# A minibinder against the MazG putative catalytic core domain

## The target surface and the starting binder

The surface covered here is a patch of the NTP pyrophosphohydrolase MazG putative catalytic core domain-containing protein. It is built around one exposed strand, the loops on either side of it and the start of a helix. It mixes aromatic rings, a few nonpolar side chains, and charged groups of both signs. The binder is a 90-residue minibinder, and each design below carries substitutions made on the current lead, the best design up to that point.

All structures and effects on binding here are computed: they are a prediction model's plausible estimates, and nothing has been measured.

Target sequence: MNKSINDLVKAAHENAVSKGWWDEERSFGEIVALIHSEASEALEDYRNGHAPTDEWYQHKIDGYSVMQLTDEYKPCGIPSELADIVIRVMDACGRYGIDLEQAISEKMAYNATRPQRHGGKVI

Starting binder sequence: SEEERERRAKELAREELRRMRAFAELTGSRNLAEIAEDLEKNASVFLEMMRRAMENPGEIVQFVIAGGNFSVTFPDGTEYPLSKESVELR

Folding the sequences together gives this model.
Amino acid sequence: MNKSINDLVKAAHENAVSKGWWDEERSFGEIVALIHSEASEALEDYRNGHAPTDEWYQHKIDGYSVMQLTDEYKPCGIPSELADIVIRVMDACGRYGIDLEQAISEKMAYNATRPQRHGGKVI
Amino acid sequence: SEEERERRAKELAREELRRMRAFAELTGSRNLAEIAEDLEKNASVFLEMMRRAMENPGEIVQFVIAGGNFSVTFPDGTEYPLSKESVELR
Repeated sequence: MNKSINDLVKAAHENAVSKGWWDEERSFGEIVALIHSEASEALEDYRNGHAPTDEWYQHKIDGYSVMQLTDEYKPCGIPSELADIVIRVMDACGRYGIDLEQAISEKMAYNATRPQRHGGKVI
Repeated sequence: SEEERERRAKELAREELRRMRAFAELTGSRNLAEIAEDLEKNASVFLEMMRRAMENPGEIVQFVIAGGNFSVTFPDGTEYPLSKESVELR
């Protein structure tokens, strides 16, 4: 099912709240720092030799019990880190009541009207 | 015994495959669904994974997707490709 950007903002924020992320106050500066940390993780993956499209899943195989709820397939790689950036942005937008879909639409429309990188100048 | 270990490894493999498919469905992951299919087709690699898990519980295995190819990597650096083993290179 396709969701709008604002639907995803709501879902991301509701999940963050349900996990206790907002039980304690966070400054906007802290939120931005966490977004930067996800970008740094993507850069580290790249510097370690991973292609931007490489993905892997970490899994611990237990010979005894399968009842460990944290024994899942953890998504890793640059696509996952980029997804984490977007999720954190959407969560913050949900927290502050920012209409992200409108902000993106307006900014994209504005960007489409800008001249080329060098202002369209002829030599 | 060796027979008991082999039977147990096969049982763990079936259980692990069920878990991976359930998790793929839960999360909508096409990657994990494809990995599960490839593990089923590469039974010897899959059974080796289970044998190692029985001997070294808690070892973290990585299911890698690079350049459209699937492989399994163990902490000791051993890597097993899951598909394209029959490529004609002769």

The target strand runs from E55 to I61. Strand 1 of the binder lies alongside it, with backbone hydrogen bonds linking binder G58, V61, F63 and I65 to target I61, H59, Y57 and E55. Three binder helices cover the rest. Helix 1 faces H59 and the loops from G63 to Y73, helix 2 sits over Y57 and Y73, and helix 3 reaches I61. The starting binder is the first lead.

## Strand 1 and its neighbor, helix 2

The first design combines N31→V in helix 2 with V64→F in strand 1. Its predicted affinity is lower, so the starting binder remains the current lead. In the lead, binder N31 hydrogen-bonds to target E55 and Y57 and also rests against Y57. Valine keeps only the contact with Y57. F64 still touches W56 and adds H50. A likely reason for the loss is that valine's side chain cannot form hydrogen bonds, though the two substitutions are not separated.

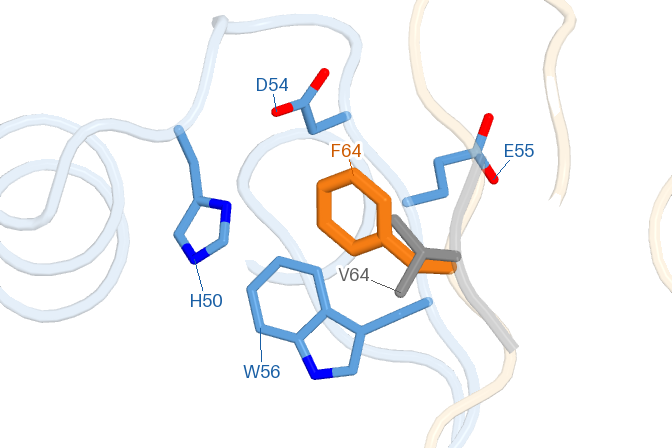
Close-up of V64→F, with the old side chain in gray, the new one in orange and target residues H50, D54, E55 and W56 in blue. Throughout, dashed lines are the polar contacts of just the one model drawn; some don't hold up in repeat predictions, and the text doesn't count them.

The next design pairs L32→K in helix 2 with I60→V in strand 1. The calculation disfavors it strongly, and the lead is unchanged. L32 normally sits against two target rings, Y57 and Y73, while I60 touches Q58. With both substitutions, the model no longer places the binder reliably, so the new contacts cannot be read. Isoleucine to valine is a small change, whereas lysine brings a charge to a nonpolar contact, which may be the larger problem.

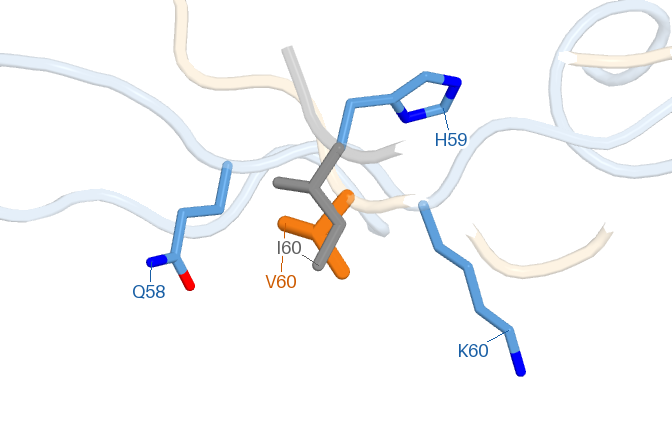
Close-up of I60→V beside target residues Q58, H59 and K60.

V61→D and V64→Y, both in strand 1, come together in the following design. This pair is predicted to destabilize the complex, and the starting binder still leads. V61 shares a backbone hydrogen bond with target H59; D61 loses it and is left with only slight contacts. Y64, by contrast, keeps W56 and gains a hydrogen bond to D54. Nearby, E16 and R19 pick up Q68, and P57 picks up Y64. These additions do not rescue the design, perhaps because the strand pairing is weakened where the charged aspartate replaces valine.

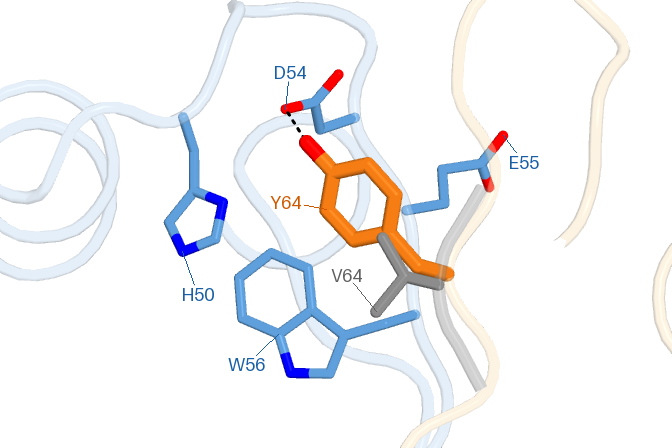
Close-up of V64→Y with target residues H50, D54, E55 and W56.

## Helix 1, helix 3 and the Y57–Y73 contact

E16→I in helix 1 is tested with M49→L in helix 3. Predicted affinity drops, and the lead stays in place. E16 hydrogen-bonds to target H59 and Y73 and lies against H59. I16 touches L69 instead, and its backbone hydrogen-bonds to Y73. M49 only grazes I61, and L49 has no steady contact at all. M50, Q62 and F63 also lose contacts, with I61, Q58 and H59 respectively. The lost hold on H59 is a plausible cause, as isoleucine offers neither a polar group nor a ring there.

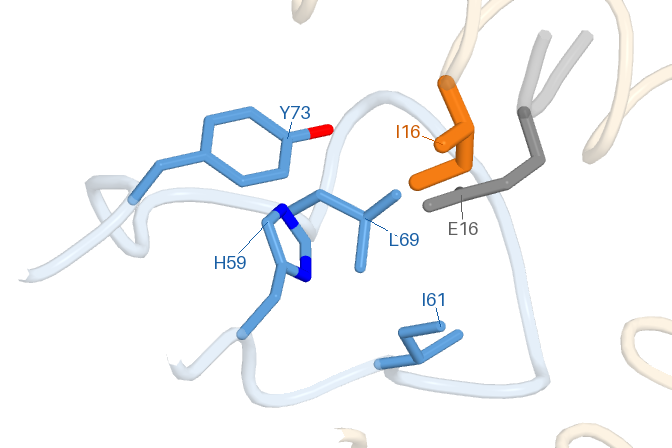
Close-up of E16→I with target residues H59, I61, L69 and Y73.

Another design joins R8→L in helix 1 with L32→S in helix 2. A large predicted loss follows, so nothing is carried forward. The side chain of R8 hydrogen-bonds to the backbone of target G63, and L32 covers Y57 and Y73. The model gives no dependable placement for the altered binder. Serine is small and polar, so it probably cannot replace leucine's nonpolar contact with the two rings, but the arginine is missing too.

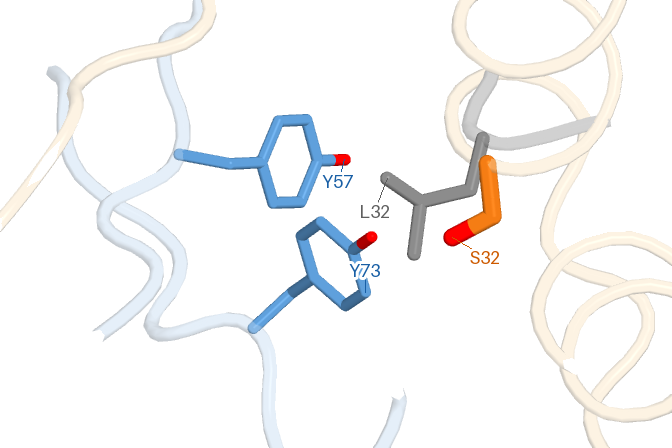
Close-up of L32→S with target residues Y57 and Y73.

L32→Q returns to the same helix 2 position, this time with I65→L in strand 1. Again the computed binding is far weaker, and the lead holds. I65 pairs with target E55 through its backbone. Here too the binding pose becomes unreliable, so the fate of that pairing is unknown. Glutamine is closer to leucine in size than serine is, which hints that polarity, and not size alone, is the difficulty at position 32.

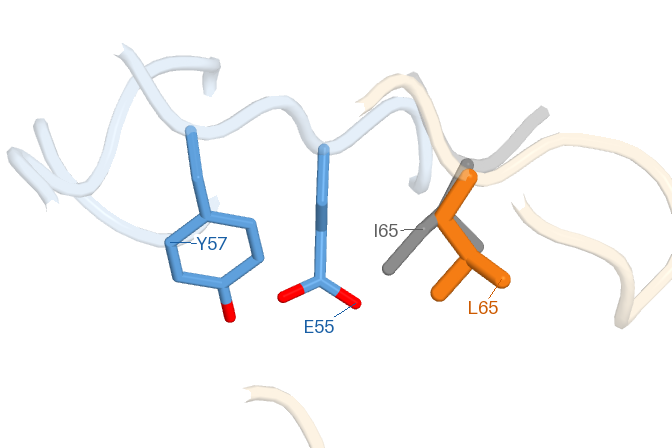
Close-up of I65→L with target residues E55 and Y57.

The next substitutions are L32→E in helix 2 and E59→K in strand 1. Together they are predicted to destabilize the complex severely, and the current lead does not change. E59 has only light contact with H59, K60 and I61, while L32 has its full contact with Y57 and Y73. Once more the model cannot settle on a pose. A negative charge in place of leucine is a reasonable suspect, as the positive charge of lysine was before it.

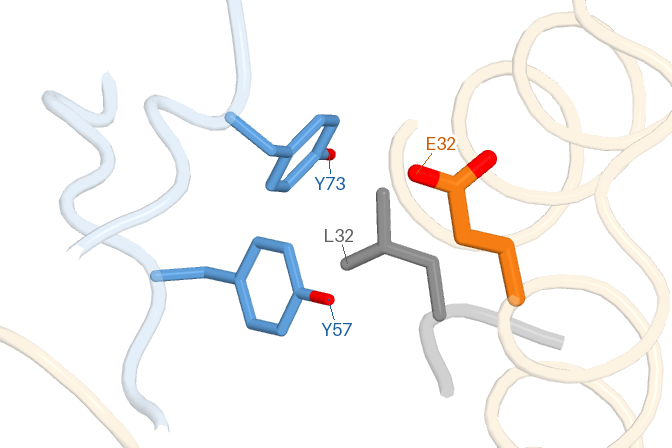
Close-up of L32→E, laid onto the earlier design's pose, with target residues Y57 and Y73.

S29→Y, in the loop before helix 2, is combined with L32→M. The predicted affinity is lower, though not drastically so, and the lead is kept. M32 still touches Y57 and Y73, and Y29 turns a slight touch on Y57 into contacts with Y57, Y73 and P75. Q62 gains hydrogen bonds to W56 and Q58, and I65 gains a contact with E55. F23 loses E72 and M50 loses I61. On balance the contacts look richer, so they do not explain the result.

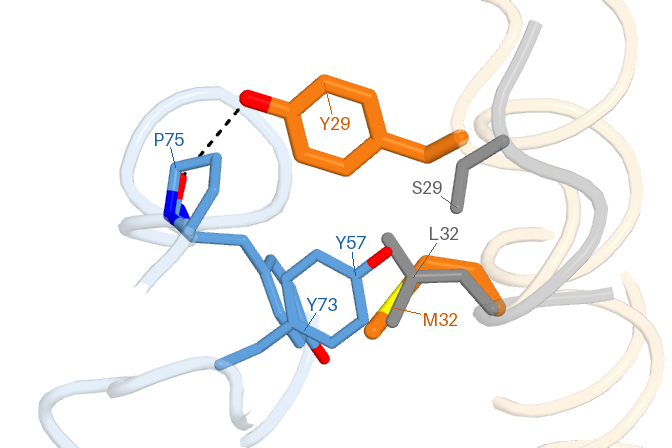
Close-up of L32→M and S29→Y with target residues Y57, Y73 and P75.

## Strand 1 facing helix 1 and helix 3

M20→L in helix 1 and F63→L in strand 1 make up the next design. The calculation sees no clear change, and the lead stays as it is. L20 keeps the methionine's contact with target Y73. L63 keeps the backbone hydrogen bond with Y57 and the contact with Y73, but its side chain gives up Y57 and H59. Elsewhere E16 gains I61 and V61 gains H59, while M50 and Q62 lose I61 and Q58. Gains and losses may simply offset each other.

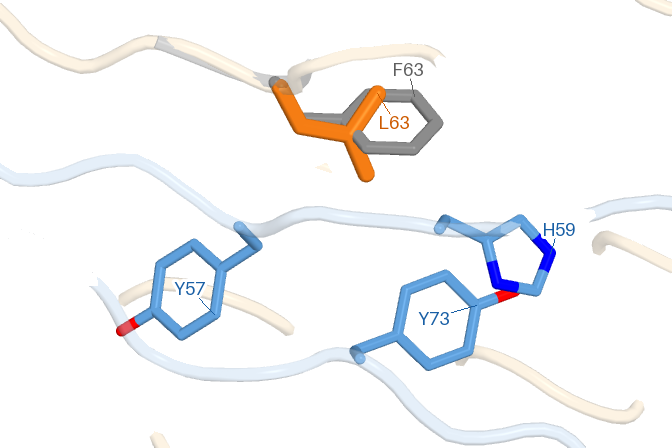
Close-up of F63→L with target residues Y57, H59 and Y73.

M50→L in helix 3 is joined by E59→K in strand 1. This pair is disfavored by the calculation, and the lead remains. L50 still rests against target I61, and K59 has the same light contact with H59, K60 and I61 that E59 has. The listed contacts therefore offer no explanation.

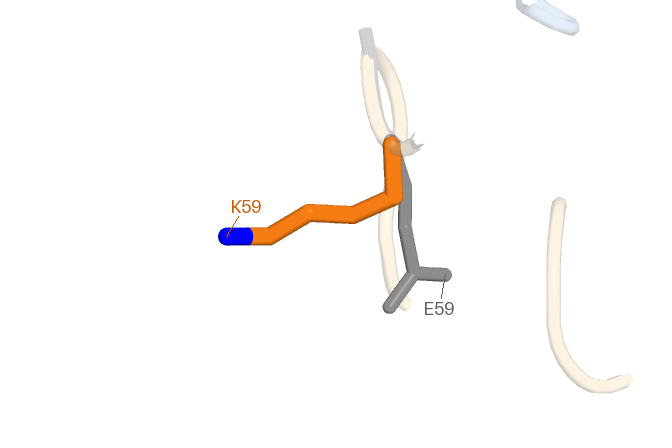
Close-up of E59→K, with no target residue close enough to be drawn.

R8→L in helix 1 now appears with A66→T at the end of strand 1. A predicted loss results, and the starting binder is still the lead. L8 has no steady contact with the target, so the hydrogen bond from R8 to the backbone of G63 is gone. T66 loses a faint touch on D54, while I65 gains a contact with E55. The simplest inference is that leucine cannot replace arginine's hydrogen bond.

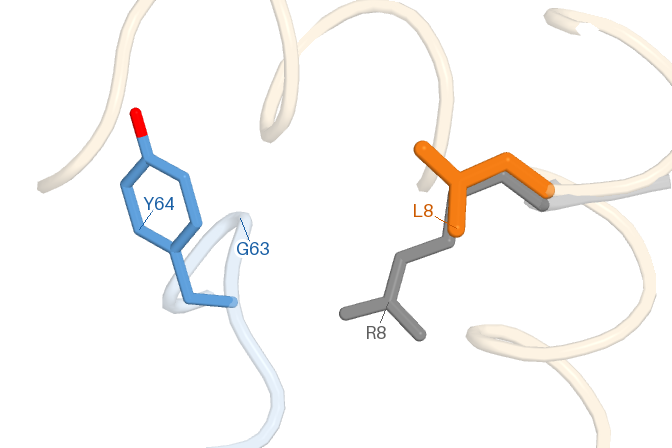
Close-up of R8→L with target residues G63 and Y64.

The neighboring strand 1 substitutions I60→R and V61→I are made together. Predicted affinity stays about level, so they are not carried forward. R60 touches target Q58 and K60 and forms a salt bridge with D71, but it also sits close to the like charge of K60. I61 keeps the backbone hydrogen bond with H59 and adds side-chain contacts with H59 and I61. Q62 loses Q58. Attraction to D71 and repulsion from K60 may partly cancel.

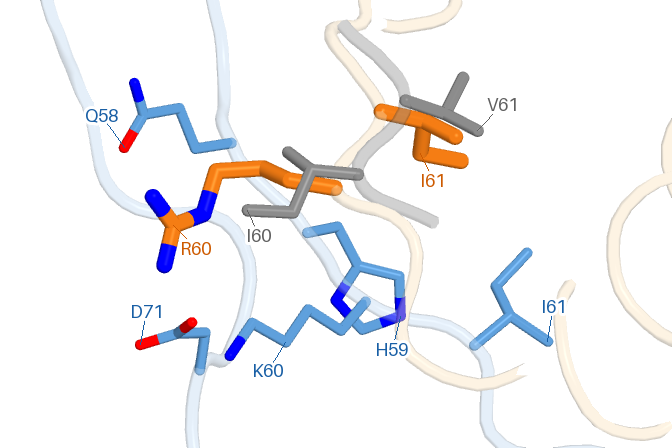
Close-up of V61→I and I60→R with target residues Q58, H59, K60, I61 and D71.

## Helix 1 over H59 and the Y73 loop

E16→F and F23→Y both fall in helix 1. Predicted affinity is higher, and this design becomes the current lead, carrying F16 and Y23 forward. F16 gives up the glutamate's hydrogen bonds to target H59 and Y73 but stays against H59. Y23 keeps E72 and Y73 and adds D71. The side chain of R19 gains a hydrogen bond to the backbone of L69, while M50 loses I61. A ring at position 16 may suit H59 better than the isoleucine tried earlier, which lost that contact, but the share owed to Y23 is unknown.

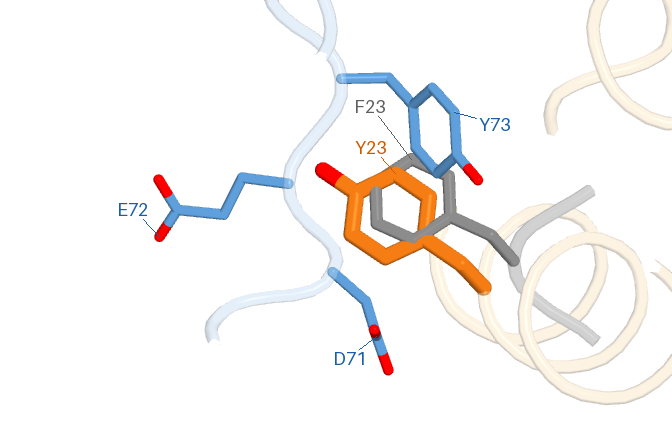
Close-up of F23→Y with target residues D71, E72 and Y73.

On this new lead, L12→A in helix 1 is combined with E59→D in strand 1. The model predicts essentially no change, and the lead keeps L12 and E59. A12 loses the leucine's contact with target Y64, and I35 loses Y57. D59 retains both the negative charge and the backbone hydrogen bond with I61. The lost contacts evidently count for little in this prediction, for reasons the structure does not show.

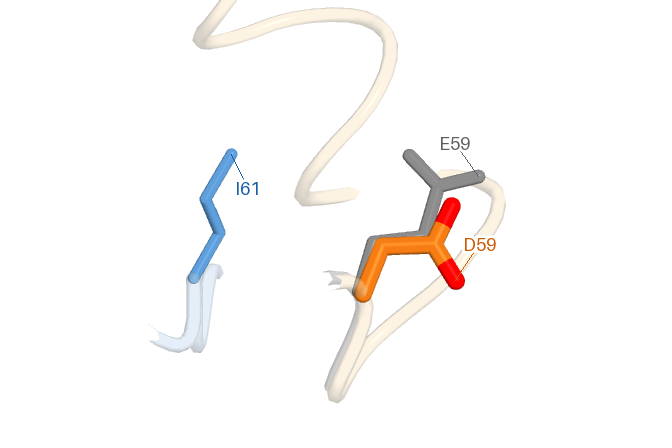
Close-up of E59→D with target residue I61.

F16→L and Y23→Q alter the two positions just changed in helix 1. The result is a predicted loss, so F16 and Y23 stay. L16 moves from target H59 to I61 and L69, and its backbone hydrogen-bonds to Y73. Q23 keeps Y73, with a side-chain hydrogen bond to its backbone, but drops D71 and E72. E15, M54 and F63 gain contacts with V66, G63 and Y57, and I60 loses K60. As with isoleucine, the aliphatic side chain at 16 leaves H59, which fits a preference for an aromatic ring there.

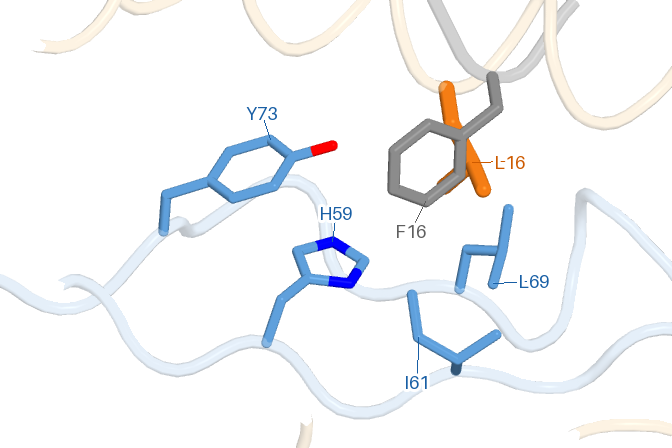
Close-up of F16→L with target residues H59, I61, L69 and Y73.

M20→K in helix 1 is paired with E59→I in strand 1. The pair is predicted to stabilize the complex and becomes the current lead, so K20 and I59 are carried forward. M20 touches only target Y73. K20 keeps that contact, adds H59 with a hydrogen bond, hydrogen-bonds to the backbone of D71 and forms a salt bridge with E72. I59 keeps the backbone hydrogen bond with I61. R8, L12 and E15 gain the Y64 backbone, S65 and V66, while Q62 and F63 lose W56 and H59. Lysine's positive charge near E72 is a likely contributor, though the effect of I59 is not isolated.

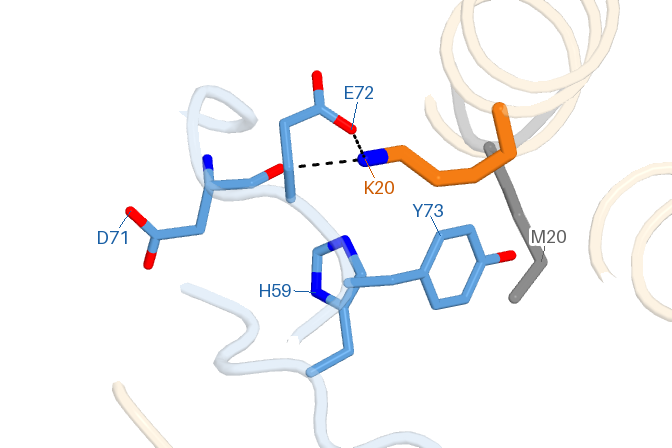
Close-up of M20→K with target residues H59, D71, E72 and Y73.

## Strand 1 at W56, and a distant loop

Q62→N in strand 1 is combined with S86→G in a loop near the end of the chain. This design is favored by the calculation and becomes the lead, with N62 and G86 in place. Q62 hydrogen-bonds to target W56 and touches Q58; N62 instead rests against W56. Neither S86 nor G86 has steady contact with the target. F63 regains H59, and F70 loses Y57. The contacts do not clearly account for the gain, and neither substitution can be credited alone.

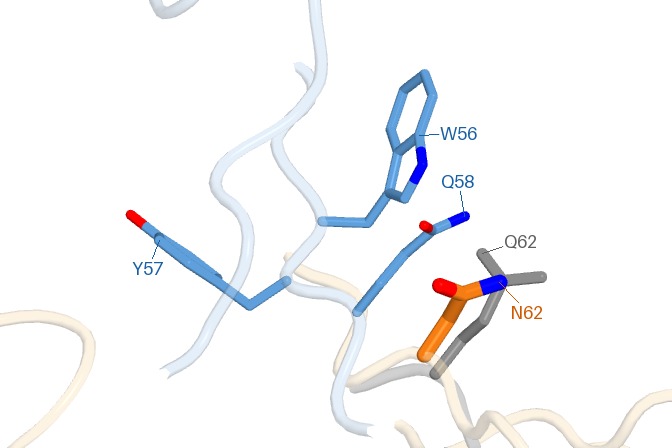
Close-up of Q62→N with target residues W56, Y57 and Q58.

## The best design

The last lead is the best design overall, with a much higher predicted affinity than the starting binder. It differs by E16→F, M20→K, F23→Y, E59→I, Q62→N and S86→G, and the model places its interface with confidence.

Final binder sequence: SEEERERRAKELAREFLRRKRAYAELTGSRNLAEIAEDLEKNASVFLEMMRRAMENPGIIVNFVIAGGNFSVTFPDGTEYPLSKEGVELR

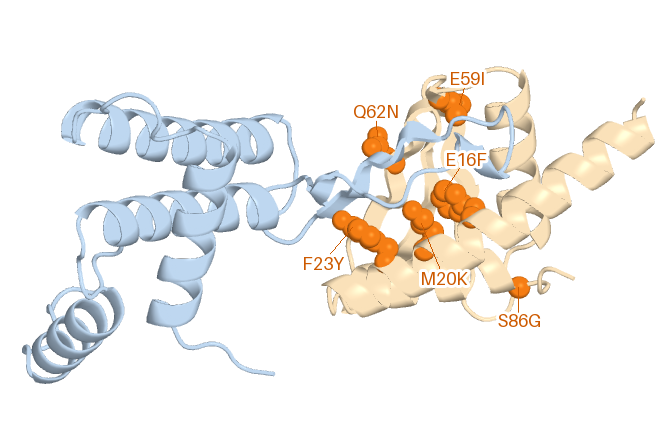
The whole final complex, with the target in pale blue, the binder in pale orange and the side chains that differ from the start as orange spheres.

## What this target wants from a binder

The predictions favor a strand that pairs with the target's E55–I61 strand, using the backbones of G58, I59, V61, F63 and I65. Position 61 suits a nonpolar side chain: isoleucine is tolerated, while aspartate loses the pairing in a design that fares worse. At 64, valine is the safer choice, since both larger aromatic replacements appear in weaker designs, always alongside another substitution.

Position 32 calls for a nonpolar side chain against Y57 and Y73. Lysine, serine, glutamine and glutamate all occur in designs with large predicted losses. Each has a partner substitution, but the pattern is consistent. Methionine does less harm, yet still offers no gain. Nearby, asparagine at 31 supplies hydrogen bonds to E55 and Y57 that valine cannot.

On helix 1, the predictions favor an aromatic side chain at 16 to stay on H59, and a lysine at 20 to reach H59, D71 and E72. Tyrosine at 23 belongs to the favored set, though its own effect is unproven. Arginine at 8 is worth keeping for its hydrogen bond to the loop backbone around G63 and Y64, as both designs with leucine there do worse.

At 59, isoleucine is part of a gain and aspartate is neutral, while lysine appears only in weaker designs. The main things to avoid are polar or charged groups against the Y57–Y73 rings, a charge at position 61, and aliphatic side chains at 16 that let go of H59.